Nanobody edits against a Saccharopolyspora YbaB/EbfC DNA-binding family protein

The target, a YbaB/EbfC family protein: MTEVPDIESMLADLNEKRERMRALREEAATRYFTATSEDRAVSARVDGLGKLHDLSIPDRELRSGHPTALGPKIASAINAARTQAIEDSNARLLRALPGFGS

The starting binder, a 119-residue nanobody: QLQLVESGGGLVQAGGSLRLSCTASGRTDVMGWFRQGPGKEREFVALIIIFRGKTYYADSVKGRFTISRDNAKNTLYLQMNSLKSEDTAVYYCAAIRLDEDSNVDTLYWGKGTRVTVSS

Predicted structure:
């Protein structure tokens, strides 16, 4: 007897996986990651989805008359924080779905 | 290729007010204003985190300048009050966009708008 998977059962399974991924994204939004620029002057805080929540910029970096590459420092800090968030999300996905994506 | 287009610069008397605008062609995550006065290096003026609306100001402009954003129009504003001759500069809009796919964050600059404050 050859069994063809029931279409309704396959659609229900796909919907459950969609709901599980949504829950994982919602959980990620509650986690936070902080990193600094290379000179440690600027720090950035992102959530697990990579959204920027906060910057810590010391007053000396904001003062006129001493323009440094503030823009690149901000970008560097954000990028470093996002790398942590991506690494965390990947590690959690691998534990939640072992063998998925081979 | 995020495009940033500034407007609102001009000649104004000391003590006067001026509002600068910067329209972005797409999504941004941080936006801000920098300025370059005659014979000076470019310096920070103000910035805003788009997601949270948190703002940061240079000491020289606190209490006089206000940064704000209209999310629906992708437009950044700088309200400049109590202008001084020291505020004479070319004002540049800047933005950072976080690229979800490439994990490369890019800093973009506008072409600038000139503000001249006469005594």
């Amino acid at each position: 007897m050859t069994e063809v998977p029931d279409i309704e059962s396959m659609l229900a399974d796909l919907n459950e996986k969609r709901e599980r991924m949504r829950a994982l994204r919602e959980e990620a939004a509650t986690r936070y990651f902080t990193a600094t620029s290379e000179d440690r002057a600027v720090s950035a805080r992102v959530d697990g989805l990579g959204k920027l929540h906060d910057l810590s910029i010391p007053d000396r970096e904001l003062r006129s008359g001493h323009p440094t590459a503030l823009g690149p420092k901000i970008a560097s800090a954000i990028n470093a924080a996002r790398t942590q968030a991506i690494e965390d999300s990947n590690a959690r996905l691998l534990r939640a779905l072992p063998g998925f994506g081979s | 290729q995020l495009q940033l287009v500034e407007s609102g610069g001009g000649l104004v008397q000391a003590g006067g007010s001026l509002r600068l605008s910067c329209t972005a062609s797409g999504r941004t995550d941080v936006m801000g204003w920098f300025r370059q006065g005659p014979g000076k290096e470019r310096e920070f003026v103000a910035l805003i985190i788009i997601f949270r609306g948190k703002t940061y100001y240079a000491d020289s402009v606190k209490g006089r300048f206000t940064i704000s954003r209209d999310n629906a129009k992708n437009t950044l504003y700088l309200q400049m009050n109590s202008l001084k001759s020291e505020d004479t500069a070319v004002y540049y809009c800047a933005a950072i966009r976080l690229d979800e796919d490439s994990n490369v964050d890019t800093l973009y600059w506008g072409k600038g708008t000139r503000v001249t404050v006469s005594s």

The site pairs the target's strand residues H53, D54 and L55, flanked by loops, with a helical face carrying G71, P72, I74, A75, I78, N79 and R82. Numbering is sequential along each chain and follows no antibody scheme. All structures and effects on binding are computed estimates, not measurements. Each variant is made from the incumbent, the best design so far.

The binder is first changed by R52Q, and the predicted result is impaired binding. Neither design settles into a reliable pose, so contacts cannot explain the difference. The starting design stays.

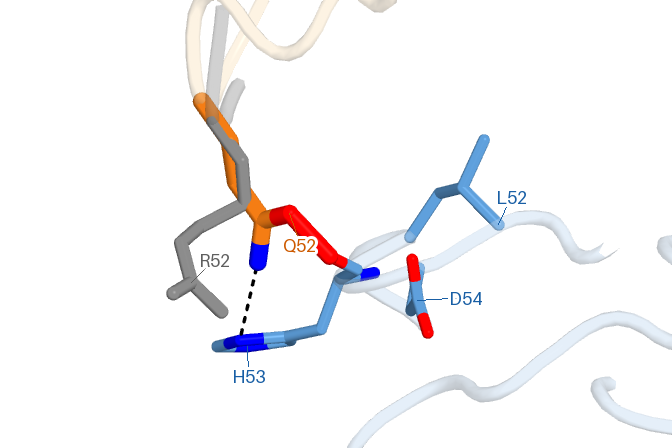
R52Q near target L52, H53 and D54, with the old side chain gray, the new one orange and target residues blue. Here and below, any dashes link polar atoms that lie close in one sampled model; a bond that most other predictions lack is treated as absent in the text.

In the I49V and K54R variant, the modelled hold on the target is weaker. Both edits are conservative, but with the pose still uncertain, neither can be tied to a contact.

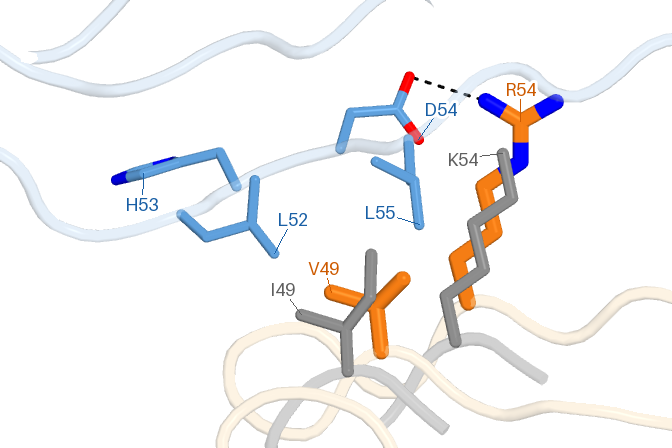
I49V and K54R near target L52 to L55.

The D105Y variant, set against the incumbent, is a stronger predicted binder. A defined pose appears, with binder Y105 lying against target I78, N79 and R82. Its hydroxyl hydrogen-bonds to the backbone of target G50, and its own backbone to target N79. An uncharged residue plausibly suits the surroundings of hydrophobic I78 better than aspartate does. D105Y is kept.

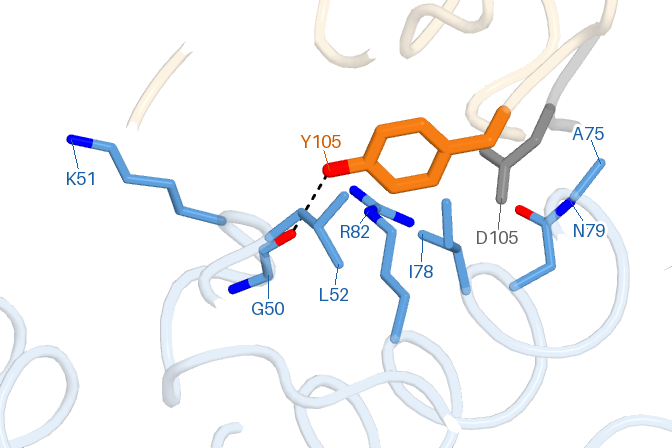
D105Y near target G50, I78, N79 and R82.

The edits Y56S and L98V bring a large predicted impairment, and the pose becomes uncertain. In the incumbent, binder Y56 hydrogen-bonds to target D54 and the L55 backbone and rests on L55 and I57, while binder L98 meets target R82. Shorter side chains probably fall short of these partners, though either edit could be responsible.

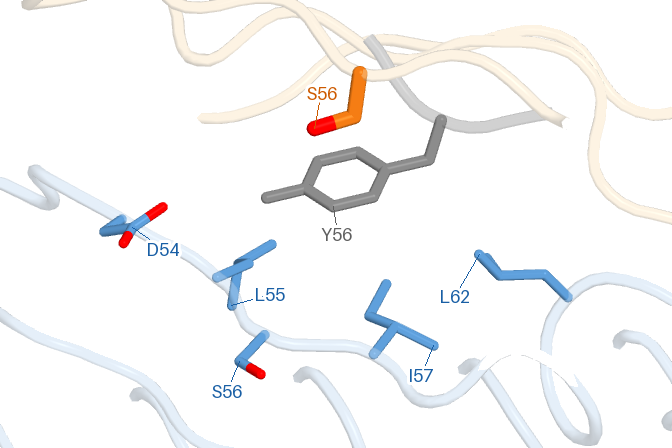
Y56S near target D54, L55 and I57.

With D29L and I49V, the computed hold is far weaker. Binder D29 only grazes target L52 in the incumbent, whereas binder I49 covers target L52, D54 and L55. Trimming that cover may matter, but the variant has no dependable pose and the edits are not separated.

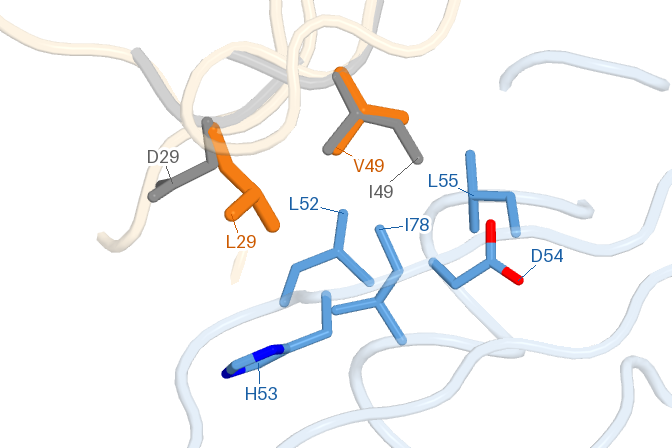
D29L and I49V laid onto the incumbent's pose, near target L52 to L55 and I78.

The R52L and K54H variant is predicted to bind far more weakly than the incumbent, and cannot be placed reliably. Binder R52 otherwise leans on target H53, and binder K54 forms a salt bridge with target D54. Histidine, shorter and mostly neutral, is probably a poor substitute in that bridge, although R52L may contribute.

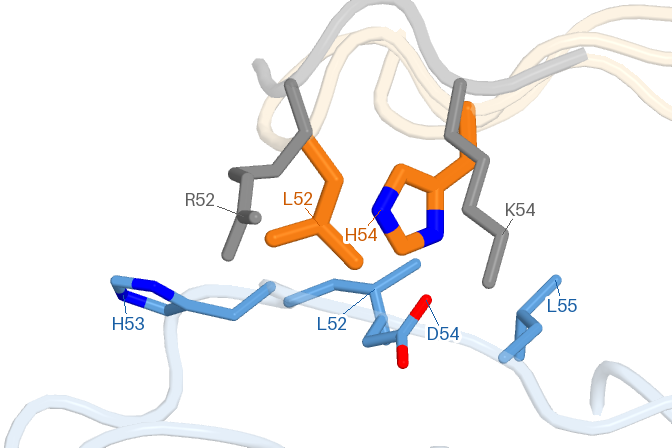
R52L and K54H laid onto the incumbent's pose, near target H53 and D54.

Changing the binder by Y105A has no net effect on predicted binding. Alanine loses the bond to target G50 but keeps the I78 contact and the backbone hydrogen bond to N79. Binder L98 and N103 gain contacts with target I78 and I86, respectively. This suggests that the earlier gain owes more to removing aspartate than to adding a ring. The incumbent keeps Y105.

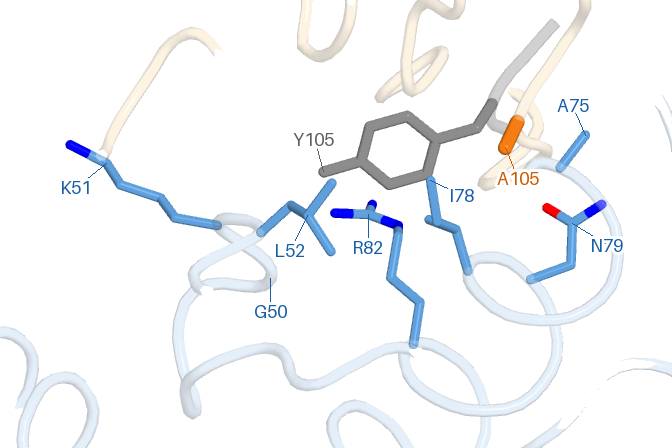
Y105A near target G50, I78, N79 and R82.

In the L47Y and Y105F variant, the expected hold is far weaker, with no trustworthy pose. Phenylalanine lacks the hydroxyl that bonds to target G50, but so does the tolerated alanine. Suspicion therefore leans toward binder position 47, where leucine brushes target L55, I57 and I74 and tyrosine may not fit.

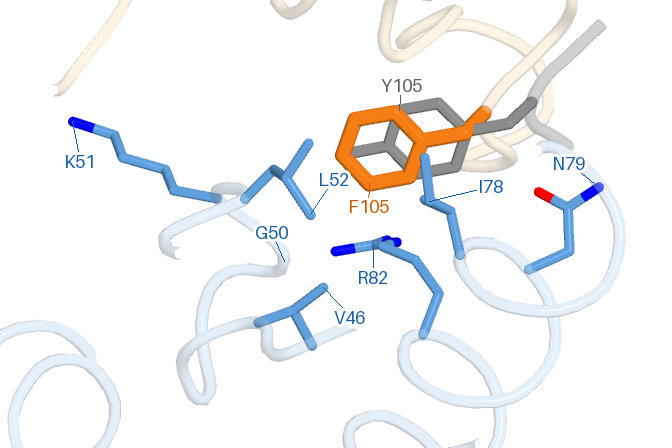
Y105F near target G50, I78, N79 and R82.

The D29H variant is a far weaker predicted binder than the incumbent, and its pose is unresolved. The faint contact between binder D29 and target L52 does not explain so large a loss.

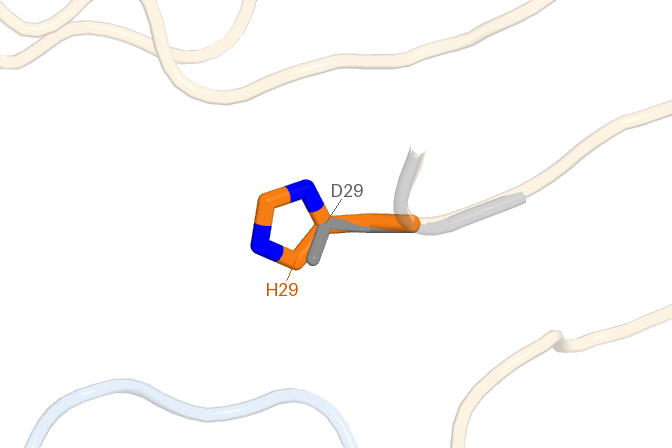
D29H laid onto the incumbent's pose, with no target residue close enough to draw.

The binder is next changed by N103Q and Y105W, and modelled binding is greatly impaired. In the incumbent, binder N103 hydrogen-bonds to target R82 through both backbone and side chain, and binder Y105 also touches that arginine. Two larger residues might crowd this patch, but no clear pose remains to confirm it.

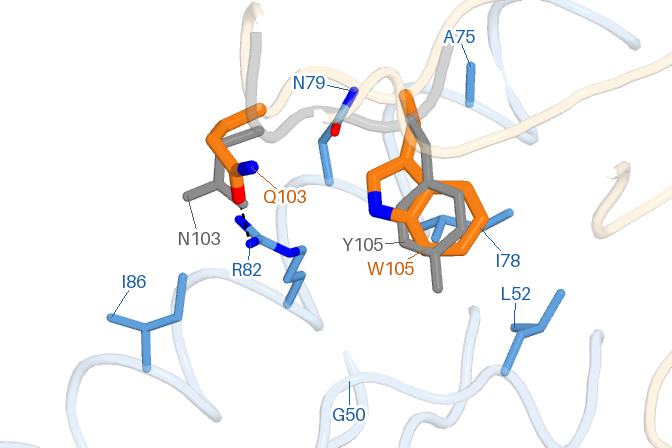
N103Q and Y105W near target I78, N79, R82 and I86.

In the L98D variant, the predicted hold is far stronger. Where leucine merely rests against target R82, aspartate forms a salt bridge, a charge match that likely drives the gain. Binder K54 adds a hydrogen bond to the target L55 backbone, and binder Y56 and D59 reach target L62 and R63, respectively. Packing is lost between binder I49 and target L52, and between binder Y105 and target N79. L98D is carried forward.

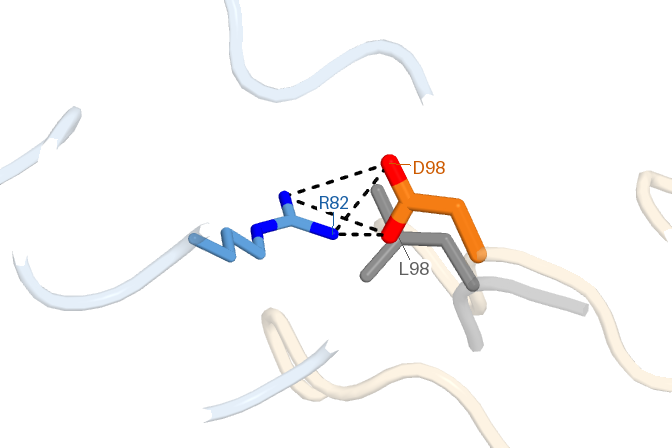
L98D beside target R82.

The R52S and Y105P variant, against this new incumbent, is a stronger computed binder. Binder R52 hardly reaches target H53, while serine sits against it and hydrogen-bonds to its backbone. Proline gives up tyrosine's hydrogen bonds and fits against target A75, I78 and N79. Binder D29 now forms a salt bridge with target R82, and binder I49 regains target L52, although contacts with target L62 and the bond from binder K54 to target L55 are lost. Compact residues may let the binder seat better, but neither edit can take sole credit. Both are kept.

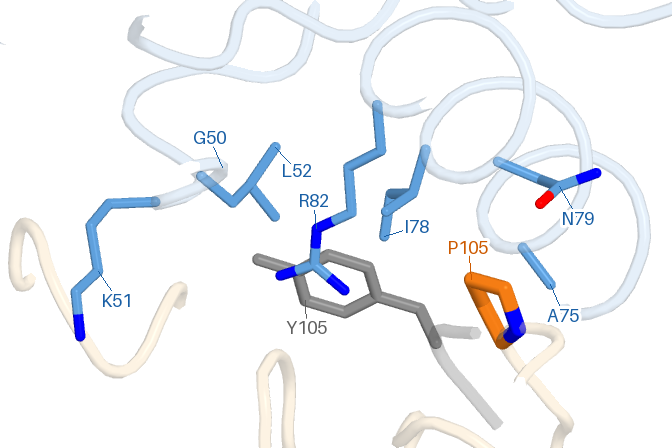
Y105P near target A75, I78 and N79.

I49V, now made alone, impairs predicted binding. Isoleucine touches target L52, H53, D54 and L55, while valine reaches only the leucines. The extra carbon apparently helps fill the space along the strand.

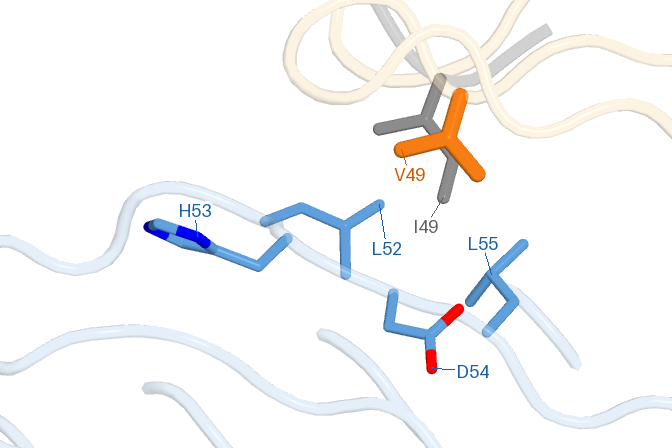
I49V near target L52 to L55.

In the R27T variant, the modelled hold is essentially unchanged. Neither residue makes a lasting contact with the target, and the incumbent keeps R27.

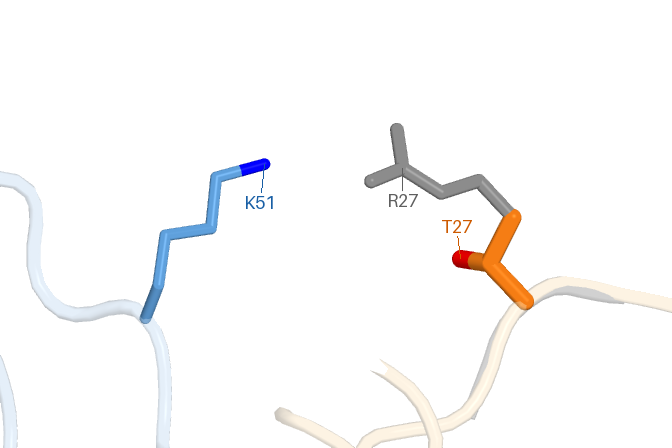
R27T with target K51.

The D29H and I96V variant is expected to be a weaker binder than the incumbent. Histidine trades the salt bridge with target R82 for contact with I78, and valine keeps target A75 but loses I74. Binder K54 also loses packing against target D54. Either edit could account for the decline.

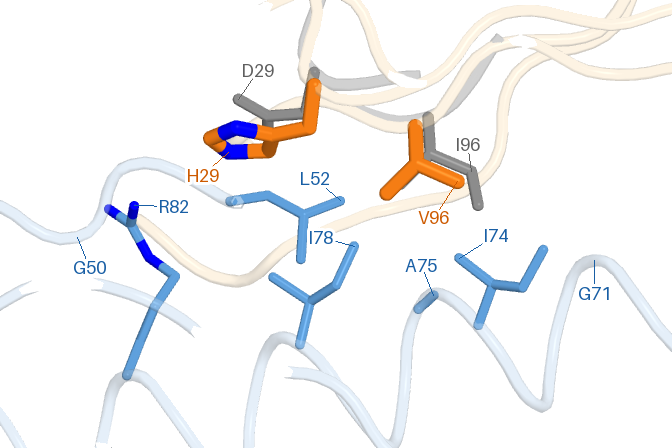
D29H and I96V near target I74, A75, I78 and R82.

Changing the binder by I96M greatly impairs computed binding. Isoleucine sits on target I74 and A75, whereas methionine shifts to G71 and I74, and binder L107 loses its contact with target G71. This patch seems to need isoleucine's shape as well as its hydrophobicity.

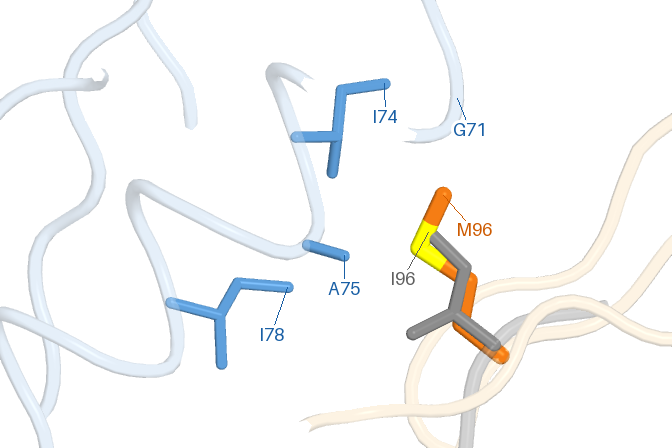
I96M near target G71, I74 and A75.

With L47V, the predicted hold is far weaker. Leucine's light contacts with target L55, I57 and I74 disappear, which hardly explains the size of the loss. Leucine may also support neighbouring binder side chains in a way that neither valine nor tyrosine can.

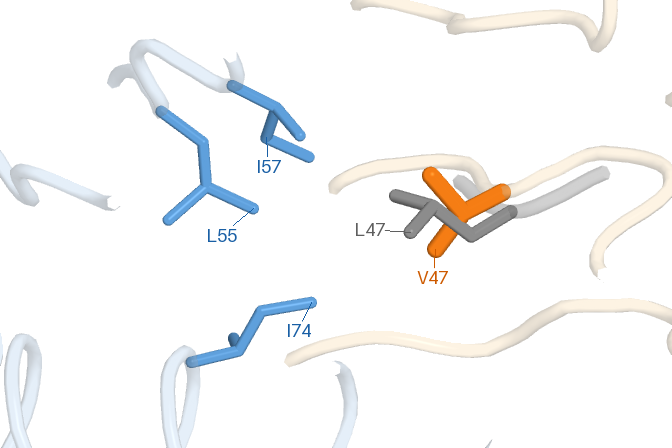
L47V near target L55, I57 and I74.

The N103G and L107N variant, set against the incumbent, is a stronger predicted binder. Binder position 103 has no persistent target contact before or after, and asparagine at 107 lies on target G71 and P72 just as leucine does. Binder I96 gains contact with target G71, but the contacts otherwise say little about why the pair helps. Both edits are kept.

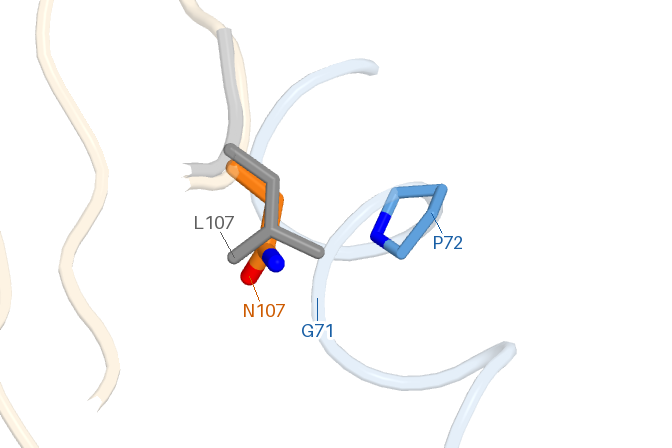
L107N near target G71 and P72.

This last variant is the best design overall, carrying R52S, L98D, N103G, Y105P and L107N. It is predicted to bind far better than the start, through a confidently modelled interface.

Its sequence: QLQLVESGGGLVQAGGSLRLSCTASGRTDVMGWFRQGPGKEREFVALIIIFSGKTYYADSVKGRFTISRDNAKNTLYLQMNSLKSEDTAVYYCAAIRDDEDSGVPTNYWGKGTRVTVSS

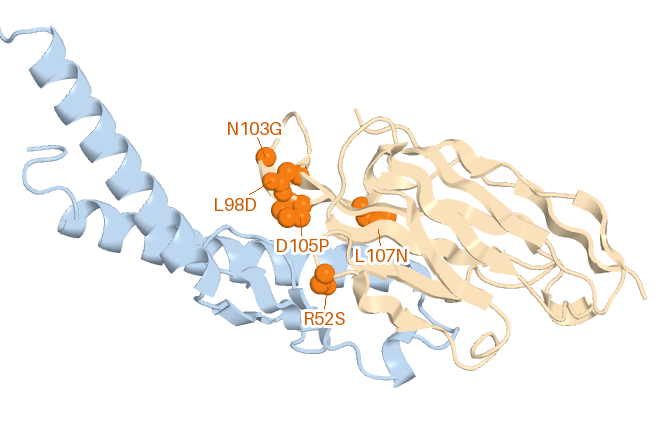
The final complex, with the target pale blue, the binder pale orange and side chains that differ from the start as orange spheres.

The predictions favor a binder that answers the target's charges, with aspartates at binder 29 and 98 facing target R82 and lysine at binder 54 facing target D54. Along the target's strand, they favor binder I49 for packing, with S52 and Y56 for hydrogen bonds to the exposed backbone. Against the helix, they favor binder I96 and an uncharged residue at 105, where a large side chain is unnecessary. Binder S52 with P105, and G103 with N107, are supported only as pairs. Binder F34, F44, F51 and V104 supply further packing, though no edit tests them.

The predictions disfavor shortening binder L47 or I49, putting methionine at 96, replacing D29 with histidine and leaving aspartate at 105. Paired edits also caution against a bulky ring at 47 and against giving up K54 or Y56. A light contact is no sign that a position is free to change.